The target is a bacterial DUF2267 domain-containing protein, or possibly one domain of it: MAEDRDPQRRSGAPQDEEHAEERRELSIEERRARRSAMRASQTYARFIDHLCDRGGMSPSVAQQAAVSVLCGLEQRIQAEESQDLEAQLPRKLTELLHRCERHDADPRPSKFGRDELLKLVGEDLALNPDAVEPVVRAVMDAVRHQISEGEAEDVSAQLPADIRHLWLPTM

The starting binder was a 115-residue nanobody: QVQLVESGGALVQPGGSLRLSCAASGFTNNVYTVRWYRQAPGKEREWVAGMNTDLSSTSYEDSVKGRFTISRDDARNTVYLQMNSLKPEDTAVYYCNVRVEREYWGQGTQVTVSS

Backbone model:
Amino acid sequence: MAEDRDPQRRSGAPQDEEHAEERRELSIEERRARRSAMRASQTYARFIDHLCDRGGMSPSVAQQAAVSVLCGLEQRIQAEESQDLEAQLPRKLTELLHRCERHDADPRPSKFGRDELLKLVGEDLALNPDAVEPVVRAVMDAVRHQISEGEAEDVSAQLPADIRHLWLPTM
Amino acid sequence: QVQLVESGGALVQPGGSLRLSCAASGFTNNVYTVRWYRQAPGKEREWVAGMNTDLSSTSYEDSVKGRFTISRDDARNTVYLQMNSLKPEDTAVYYCNVRVEREYWGQGTQVTVSS
Repeated sequence: MAEDRDPQRRSGAPQDEEHAEERRELSIEERRARRSAMRASQTYARFIDHLCDRGGMSPSVAQQAAVSVLCGLEQRIQAEESQDLEAQLPRKLTELLHRCERHDADPRPSKFGRDELLKLVGEDLALNPDAVEPVVRAVMDAVRHQISEGEAEDVSAQLPADIRHLWLPTM
Repeated sequence: QVQLVESGGALVQPGGSLRLSCAASGFTNNVYTVRWYRQAPGKEREWVAGMNTDLSSTSYEDSVKGRFTISRDDARNTVYLQMNSLKPEDTAVYYCNVRVEREYWGQGTQVTVSS
């Protein structure tokens, strides 16, 4: 005689409707900003795990790669875009980024392209030149997965074509 | 706490050889990337060579390829730079560098290549 009844829990305690009927309309920009903020919440550990899986490297090397690539990327975008990008990245990553001597160097290099970016990353990681591009693409992929689609488009628009090719997903 | 100590710099004739050492201590993790830089008088510091033990990779600046070799002795926690066929333009202070949570530099060792 086993009657397995669960009177089941009721959902739906009455609650105040706070905004369904009186919501102001949001602009396209406001809606995009809200989606951006909601998607910016990934932790440092998830970012590193993604990069380790995609790039085939240890967590320590993944951290070095992320800092090296982001340092170079931010030298090619405007300071306001760098702030927007960093707002969507894990705090530990941005703290490490600001310890990079090149990030705060004066004078900053400007108007470098793909080859100089790959050279600098290769020097940081002690990689042969032919091995650098996959690592750079892996880091940029991990960054794009961390940030909103709108922020990824804003970064893309500021990059020169040869670096943008590294930023965009491969076909 | 973290210390890097270079040694092995000397005065040597063109065509000669030297081996530089970088002894590392005070690290709580394995050191995965060790780099050599050099700075000639009146010039900016430039990258020379690097080793990534995690990725089993070495790389060299074009002007030293085939002449310089980076290697590691795990038992002594020491990285070496073997410099062969030395030229006067190799004259510089040589520094080793590692990056863990931040960059660490040694004090430098002077290499002078002169007749």

The site is mostly helical. It takes in a target stretch from Ser58 to Ser68, another from Leu96 to Arg102, and a helix that ends at Leu125 and runs into a loop. At the outset, the binder's CDR1 lay against the target's Ser60, Val61 and Gln64, CDR2 reached Ser58 and the loop, and arginines from CDR1 and CDR3 paired with the target's Asp124. Residues are numbered sequentially along each chain, not by an antibody scheme.

Every structure and outcome here comes from computation, not from measured binding.

The first step put asparagine in place of the binder's Arg35 in CDR1 and histidine in place of its Arg99 in CDR3. Predicted binding was sharply reduced, and no reliable pose emerged. Both arginines had formed salt bridges with the target's Asp124. Their replacements are shorter and largely uncharged, so that acid probably lost both partners at once.

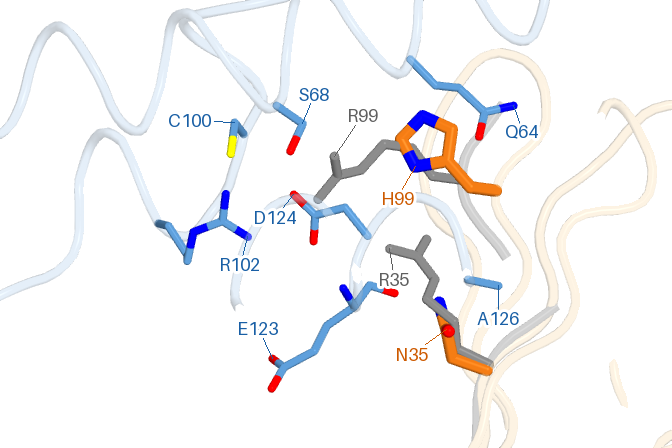
Asn35 and His99 overlaid on the earlier pose near the target's Gln64 and Asp124, with old side chains gray, new ones orange and target residues blue. Dashes in these pictures mark polar contacts in a single prediction; the text follows the consensus of the predictions, so the two can differ.

Next came histidine in place of Tyr32 in CDR1 and tyrosine in place of Gly50 in CDR2. This variant underperformed badly in silico and could not be placed with confidence. Tyr32 had rested on the target's Ser60 and Val61, while Gly50 only grazed Ala126. A smaller ring may have covered less surface, or a bulky one may not have fitted where glycine sat.

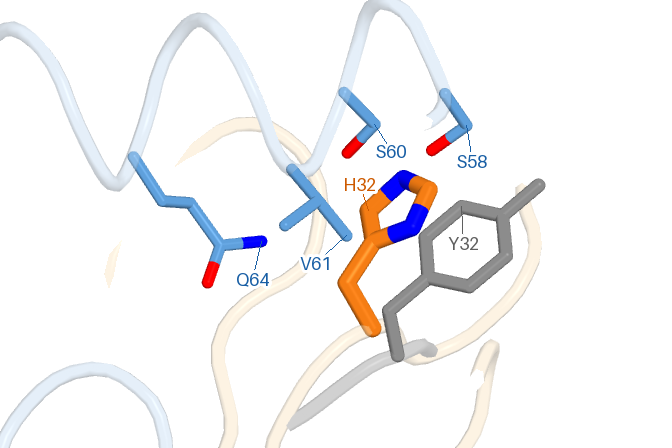
Histidine in place of Tyr32, overlaid on the earlier pose beside the target's Ser60 and Val61.

With histidine in place of Asn52 in CDR2 and phenylalanine in place of the binder's Arg99, predicted binding improved. Asn52 had hydrogen-bonded to the backbone of the target's Leu125; His52 packed against that leucine and bonded to Gln64 instead. Phe99 kept the backbone hydrogen bond to Gln64 and lay against Ser68 and Asp124. It gave up a salt bridge, but also removed a positive charge from beside the target's Arg102, plausibly a good trade. In CDR1, Tyr32 lost its contacts as Val31 met the target's Ser60 and Thr33 bonded to the Asp124 backbone. Both swaps were carried forward.

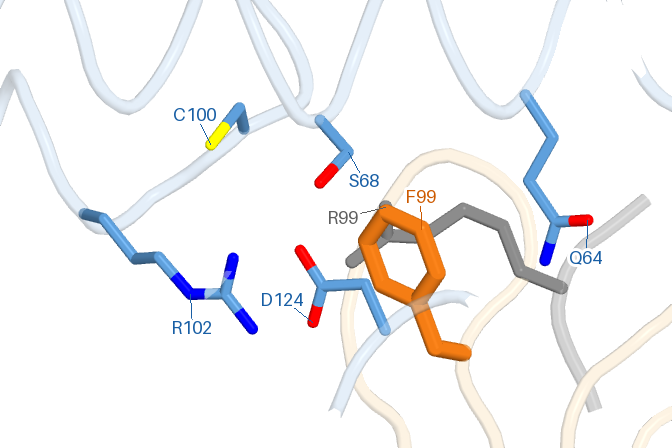
Phenylalanine in place of Arg99, among the target's Gln64, Ser68, Arg102 and Asp124.

Alanine in place of Leu55 in CDR2, with aspartate in place of the binder's Arg102 in CDR3, gave a large predicted loss and no dependable pose. Leu55 had covered the target's Val61, which alanine would struggle to reach. The arginine had leaned on the target's Arg99 and paired with its Glu101, so reversing the charge may have turned attraction into repulsion.

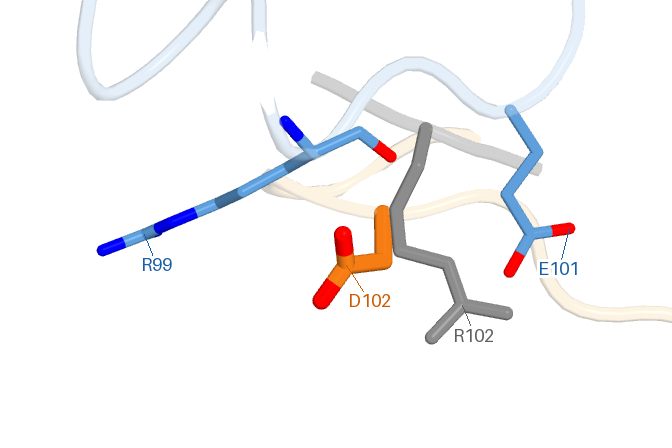
Aspartate in place of the binder's Arg102, overlaid on the earlier pose near the target's Arg99 and Glu101.

The fifth step tried leucine in place of Val31 and aspartate in place of the binder's Glu101 in CDR3. The pair was predicted to diminish binding greatly. Yet Leu31 still touched the target's Ser60, and Asp101 kept both the contact with Leu96 and the salt bridge to the target's Arg99, losing only some packing on that arginine. The contacts do not explain so large a drop.

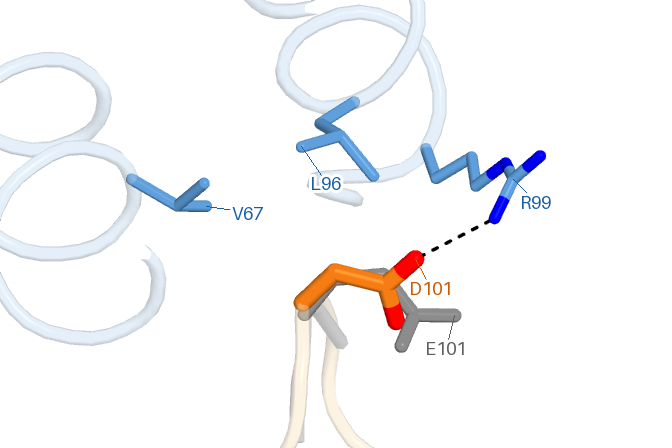
Aspartate in place of the binder's Glu101, with the target's Val67, Leu96 and Arg99.

Glutamine in place of Asp54 in CDR2 and proline in place of Phe99 also underperformed by a wide margin in silico, leaving the pose uncertain. Asp54 had hydrogen-bonded to the target's Ser58, something glutamine could in principle do too. Proline seems the likelier problem, since it has no aromatic ring or backbone NH and could distort the segment that bonded to the target's Gln64.

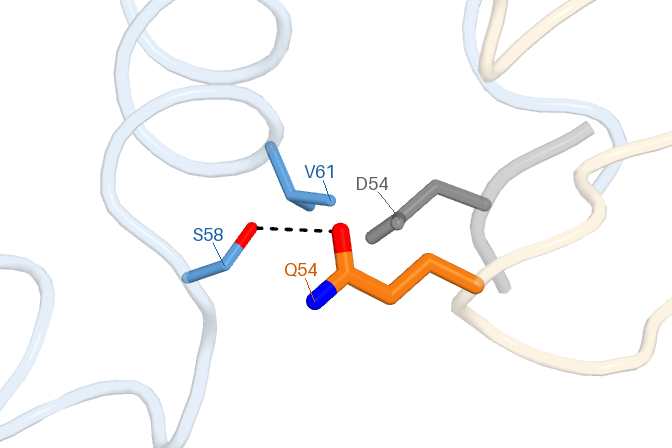
Glutamine in place of Asp54, near the target's Ser58 and Val61.

Threonine in place of Ser57 in CDR2 and alanine in place of the binder's Glu101 left predicted binding essentially unchanged. Thr57, which also has a hydroxyl, kept the hydrogen bond to the target's Ala126 backbone and added contact with Leu127. Ala101 lost the salt bridge to the target's Arg99 but packed on Gln63 and Leu96. That bridge may have been worth little, unless the new contacts made up for it. Neither swap was kept.

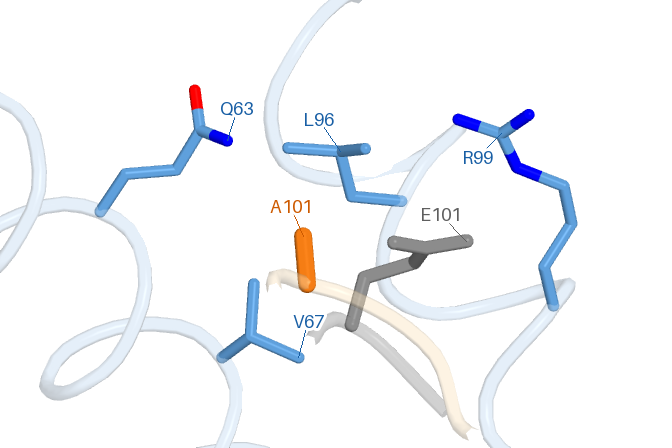
Alanine in place of the binder's Glu101, beside the target's Gln63, Leu96 and Arg99.

The next variant had leucine in place of Val34 in CDR1 and glutamate in place of Asp54. It was predicted to bind more tightly and became the best design so far. Neither residue at position 34 made lasting contact with the target, and Glu54 met Ser58 and Val61 just as aspartate had. A longer reach or better packing within the nanobody might have helped, but the contacts give no answer.

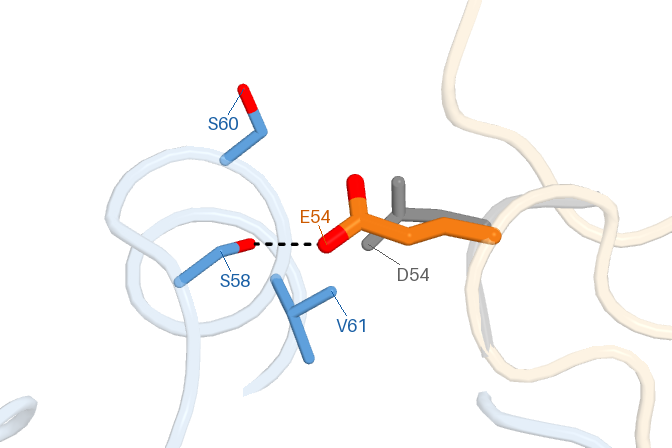
Glutamate in place of Asp54, with the target's Ser58, Ser60 and Val61.

Isoleucine in place of Glu54 and valine in place of Ser57 brought a steep predicted loss. Ile54 still touched the target's Val61 and Val57 sat against Ala126, but the hydrogen bonds to Ser58 and the Ala126 backbone were both gone. Valine is nearly the shape of threonine, which had been tolerated at 57, so this edge of the site appears to need polar partners.

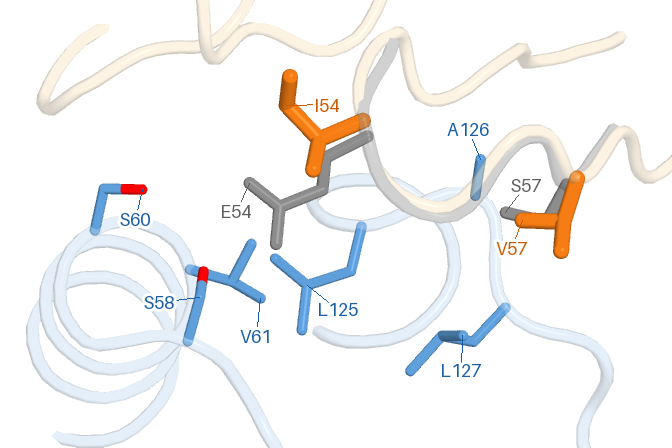
Isoleucine in place of Glu54 and valine in place of Ser57, near the target's Ser58, Val61 and Ala126.

The tenth step put leucine in place of the binder's Glu101 and tyrosine in place of its Glu103, both in CDR3. The result outperformed the best design so far in silico, and both swaps stayed. By this point Glu101 had been touching only the target's Leu96, whereas Leu101 packed on Gln63 and Gln64 as well. Glu103 had paired with the target's Arg102; Tyr103 instead lay against the target's Glu101 and Asp124 and hydrogen-bonded to the latter. The binder's Phe99 also shifted from Ser68 to Val67. Broader packing and less negative charge near the target's acids could both have contributed.

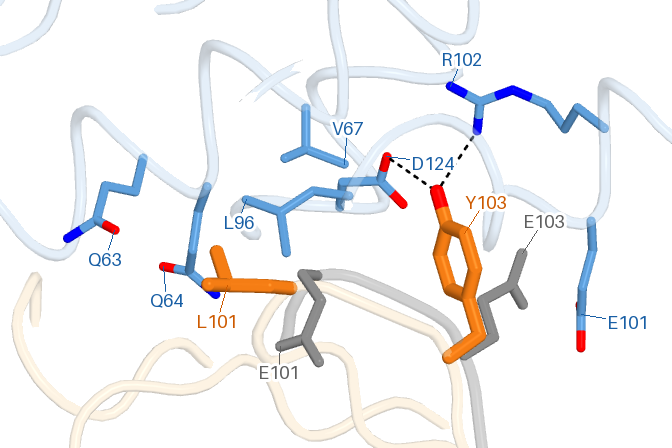
Leucine and tyrosine in place of the binder's Glu101 and Glu103, among the target's Gln63, Gln64, Leu96, Glu101 and Asp124.

With isoleucine in place of Val31 and valine in place of Thr33, predicted binding was heavily reduced and no convincing pose remained. Val31 had touched the target's Ser60. Thr33 had packed on Asp124 and Leu125 while hydrogen-bonding to the Asp124 backbone, so losing its hydroxyl is a plausible cause. However, both variants that enlarged Val31 fared poorly, so crowding there is possible too.

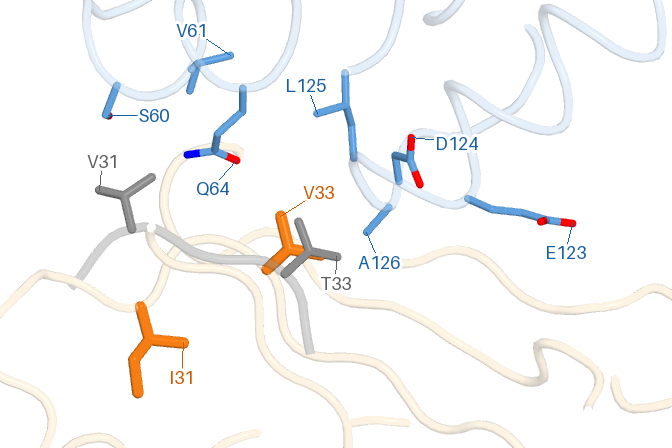
Isoleucine in place of Val31 and valine in place of Thr33, near the target's Ser60, Asp124 and Leu125.

Isoleucine in place of Thr58 in CDR2, together with leucine in place of Phe99, was predicted to bind far more weakly. The binder's position 58 only brushed the target's Ala126 in either form. Leu99 kept contact with Asp124 but lost the packing on Gln64 and Val67 and the backbone hydrogen bond to Gln64. A hydrophobic side chain alone may not do the job of the broad, flat ring.

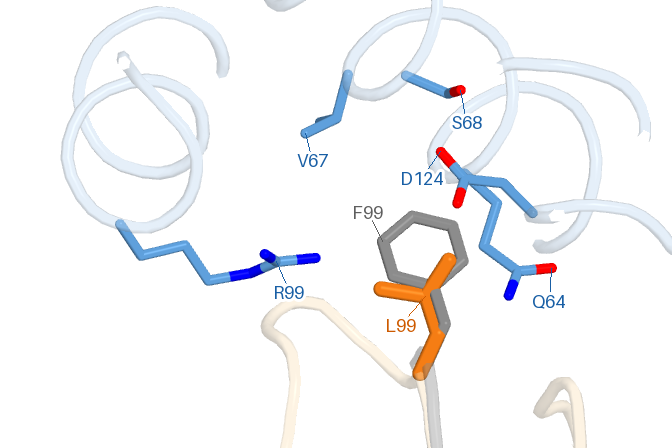
Leucine in place of Phe99, with the target's Gln64, Val67 and Asp124.

Then came alanine in place of Gly50 and arginine in place of Ser57, for a large predicted loss. Ala50 made fuller contact with the target's Ala126, and Arg57 reached Leu127, but the hydrogen bond to the Ala126 backbone disappeared, as it had with valine. The binder's Thr33 also lost touch with Leu125, and Phe99 with Val67. Extra bulk against this loop may have nudged the whole binder out of position.

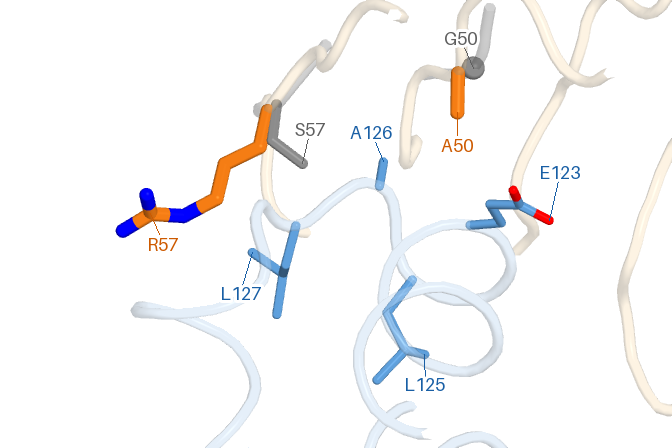
Alanine in place of Gly50 and arginine in place of Ser57, along the target's Leu125, Ala126 and Leu127.

Phenylalanine in place of Leu101 and lysine in place of Tyr103 were predicted to diminish binding. Phe101 kept the leucine's contacts and added the target's Val67, although Phe99 lost its hold on that same residue. Lys103 hardly reached the target's Glu101 and Asp124, and the hydrogen bond was gone. Opposite charge seemed a poor substitute for a ring and hydroxyl that fitted.

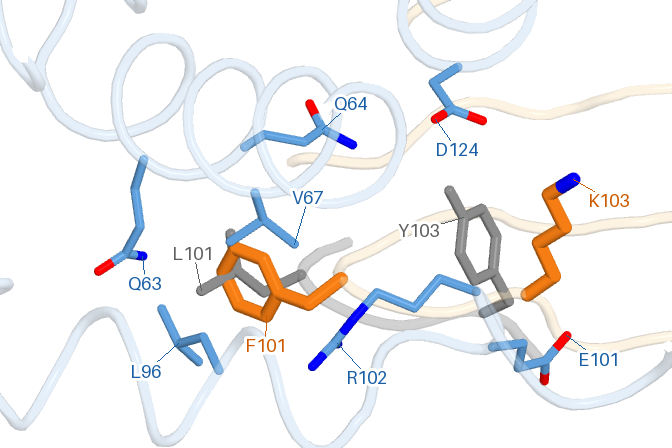
Phenylalanine in place of Leu101 and lysine in place of Tyr103, among the target's Val67, Leu96, Glu101 and Asp124.

Valine in place of Phe99 and isoleucine in place of Leu101 underperformed in silico. Val99 retained only the contact with the target's Asp124, losing the backbone bond to Gln64. Ile101 touched Val67 but left Gln63, Gln64 and Leu96. Both side chains branch close to the backbone, which may suit this part of CDR3 poorly.

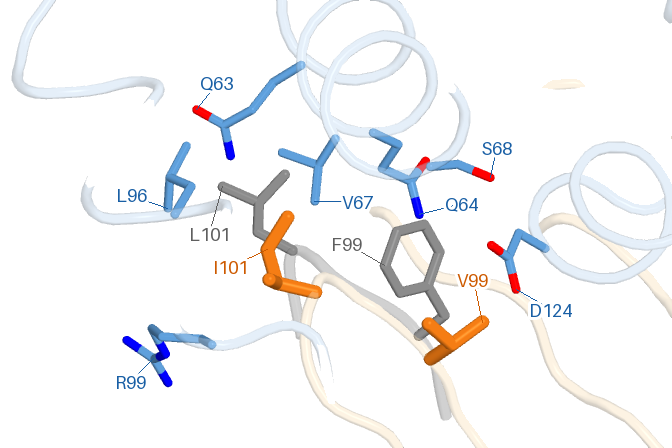
Valine in place of Phe99 and isoleucine in place of Leu101, near the target's Gln64, Val67, Leu96 and Asp124.

Threonine in place of Phe99 and arginine in place of Tyr103 cut predicted binding severely, and the pose could not be trusted. The pair removed both aromatic rings that had rested on the target's Asp124. Arg103 may also have been repelled by the target's nearby Arg102.

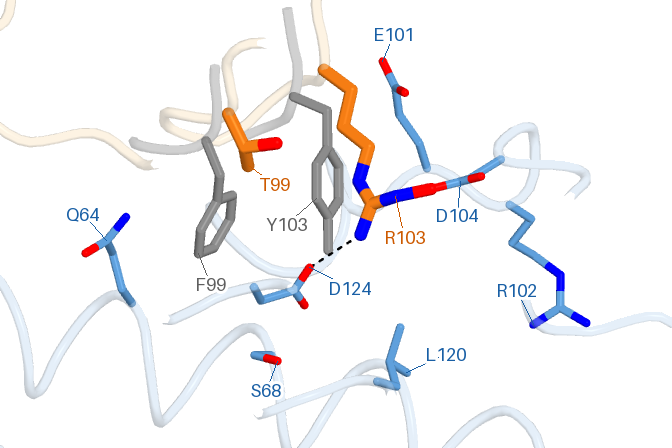
Threonine in place of Phe99 and arginine in place of Tyr103, overlaid on the earlier pose near the target's Gln64, Arg102 and Asp124.

The best design overall was the one from the tenth step, carrying Leu34, His52, Glu54, Phe99, Leu101 and Tyr103. It had a confidently modelled interface and was predicted to bind far more tightly than the starting nanobody.

Its sequence: QVQLVESGGALVQPGGSLRLSCAASGFTNNVYTLRWYRQAPGKEREWVAGMHTELSSTSYEDSVKGRFTISRDDARNTVYLQMNSLKPEDTAVYYCNVFVLRYYWGQGTQVTVSS

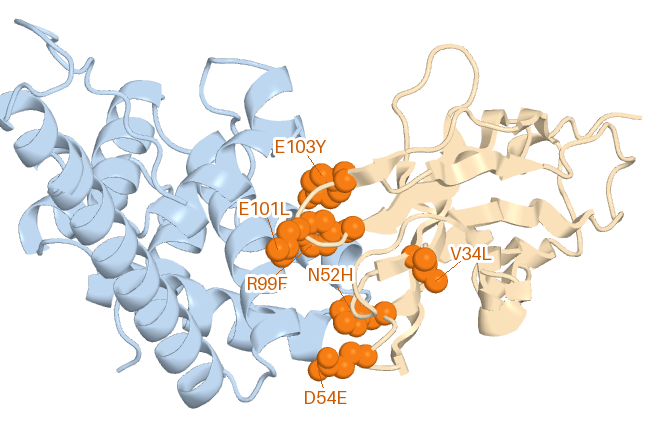
The final complex, with the target pale blue, the binder pale orange and side chains that differ from the start as orange spheres.

Because swaps always came in pairs, no single one can take the credit, but the predictions favor a binder centered on the target's Gln64 and Asp124. Around Asp124, they favor Arg35 for a salt bridge, Thr33 for a hydrogen bond to the backbone, and aromatic rings at binder positions 99 and 103. Gln64 takes hydrogen bonds from the binder's His52 and the backbone of Phe99 and Val100, while leucine at 101 covers the patch running to the target's Leu96. In CDR2, they favor an acid at 54 for the target's Ser58, leucine at 55 for Val61 and Leu127, and a small hydroxyl side chain at 57 for the Ala126 backbone.

The predictions argue against aliphatic or small residues at binder position 99, positive charge at 103, an acid at 102, added bulk at 31 or 50, and swapping the hydrogen-bonding side chains at 33, 54 and 57 for hydrophobic ones.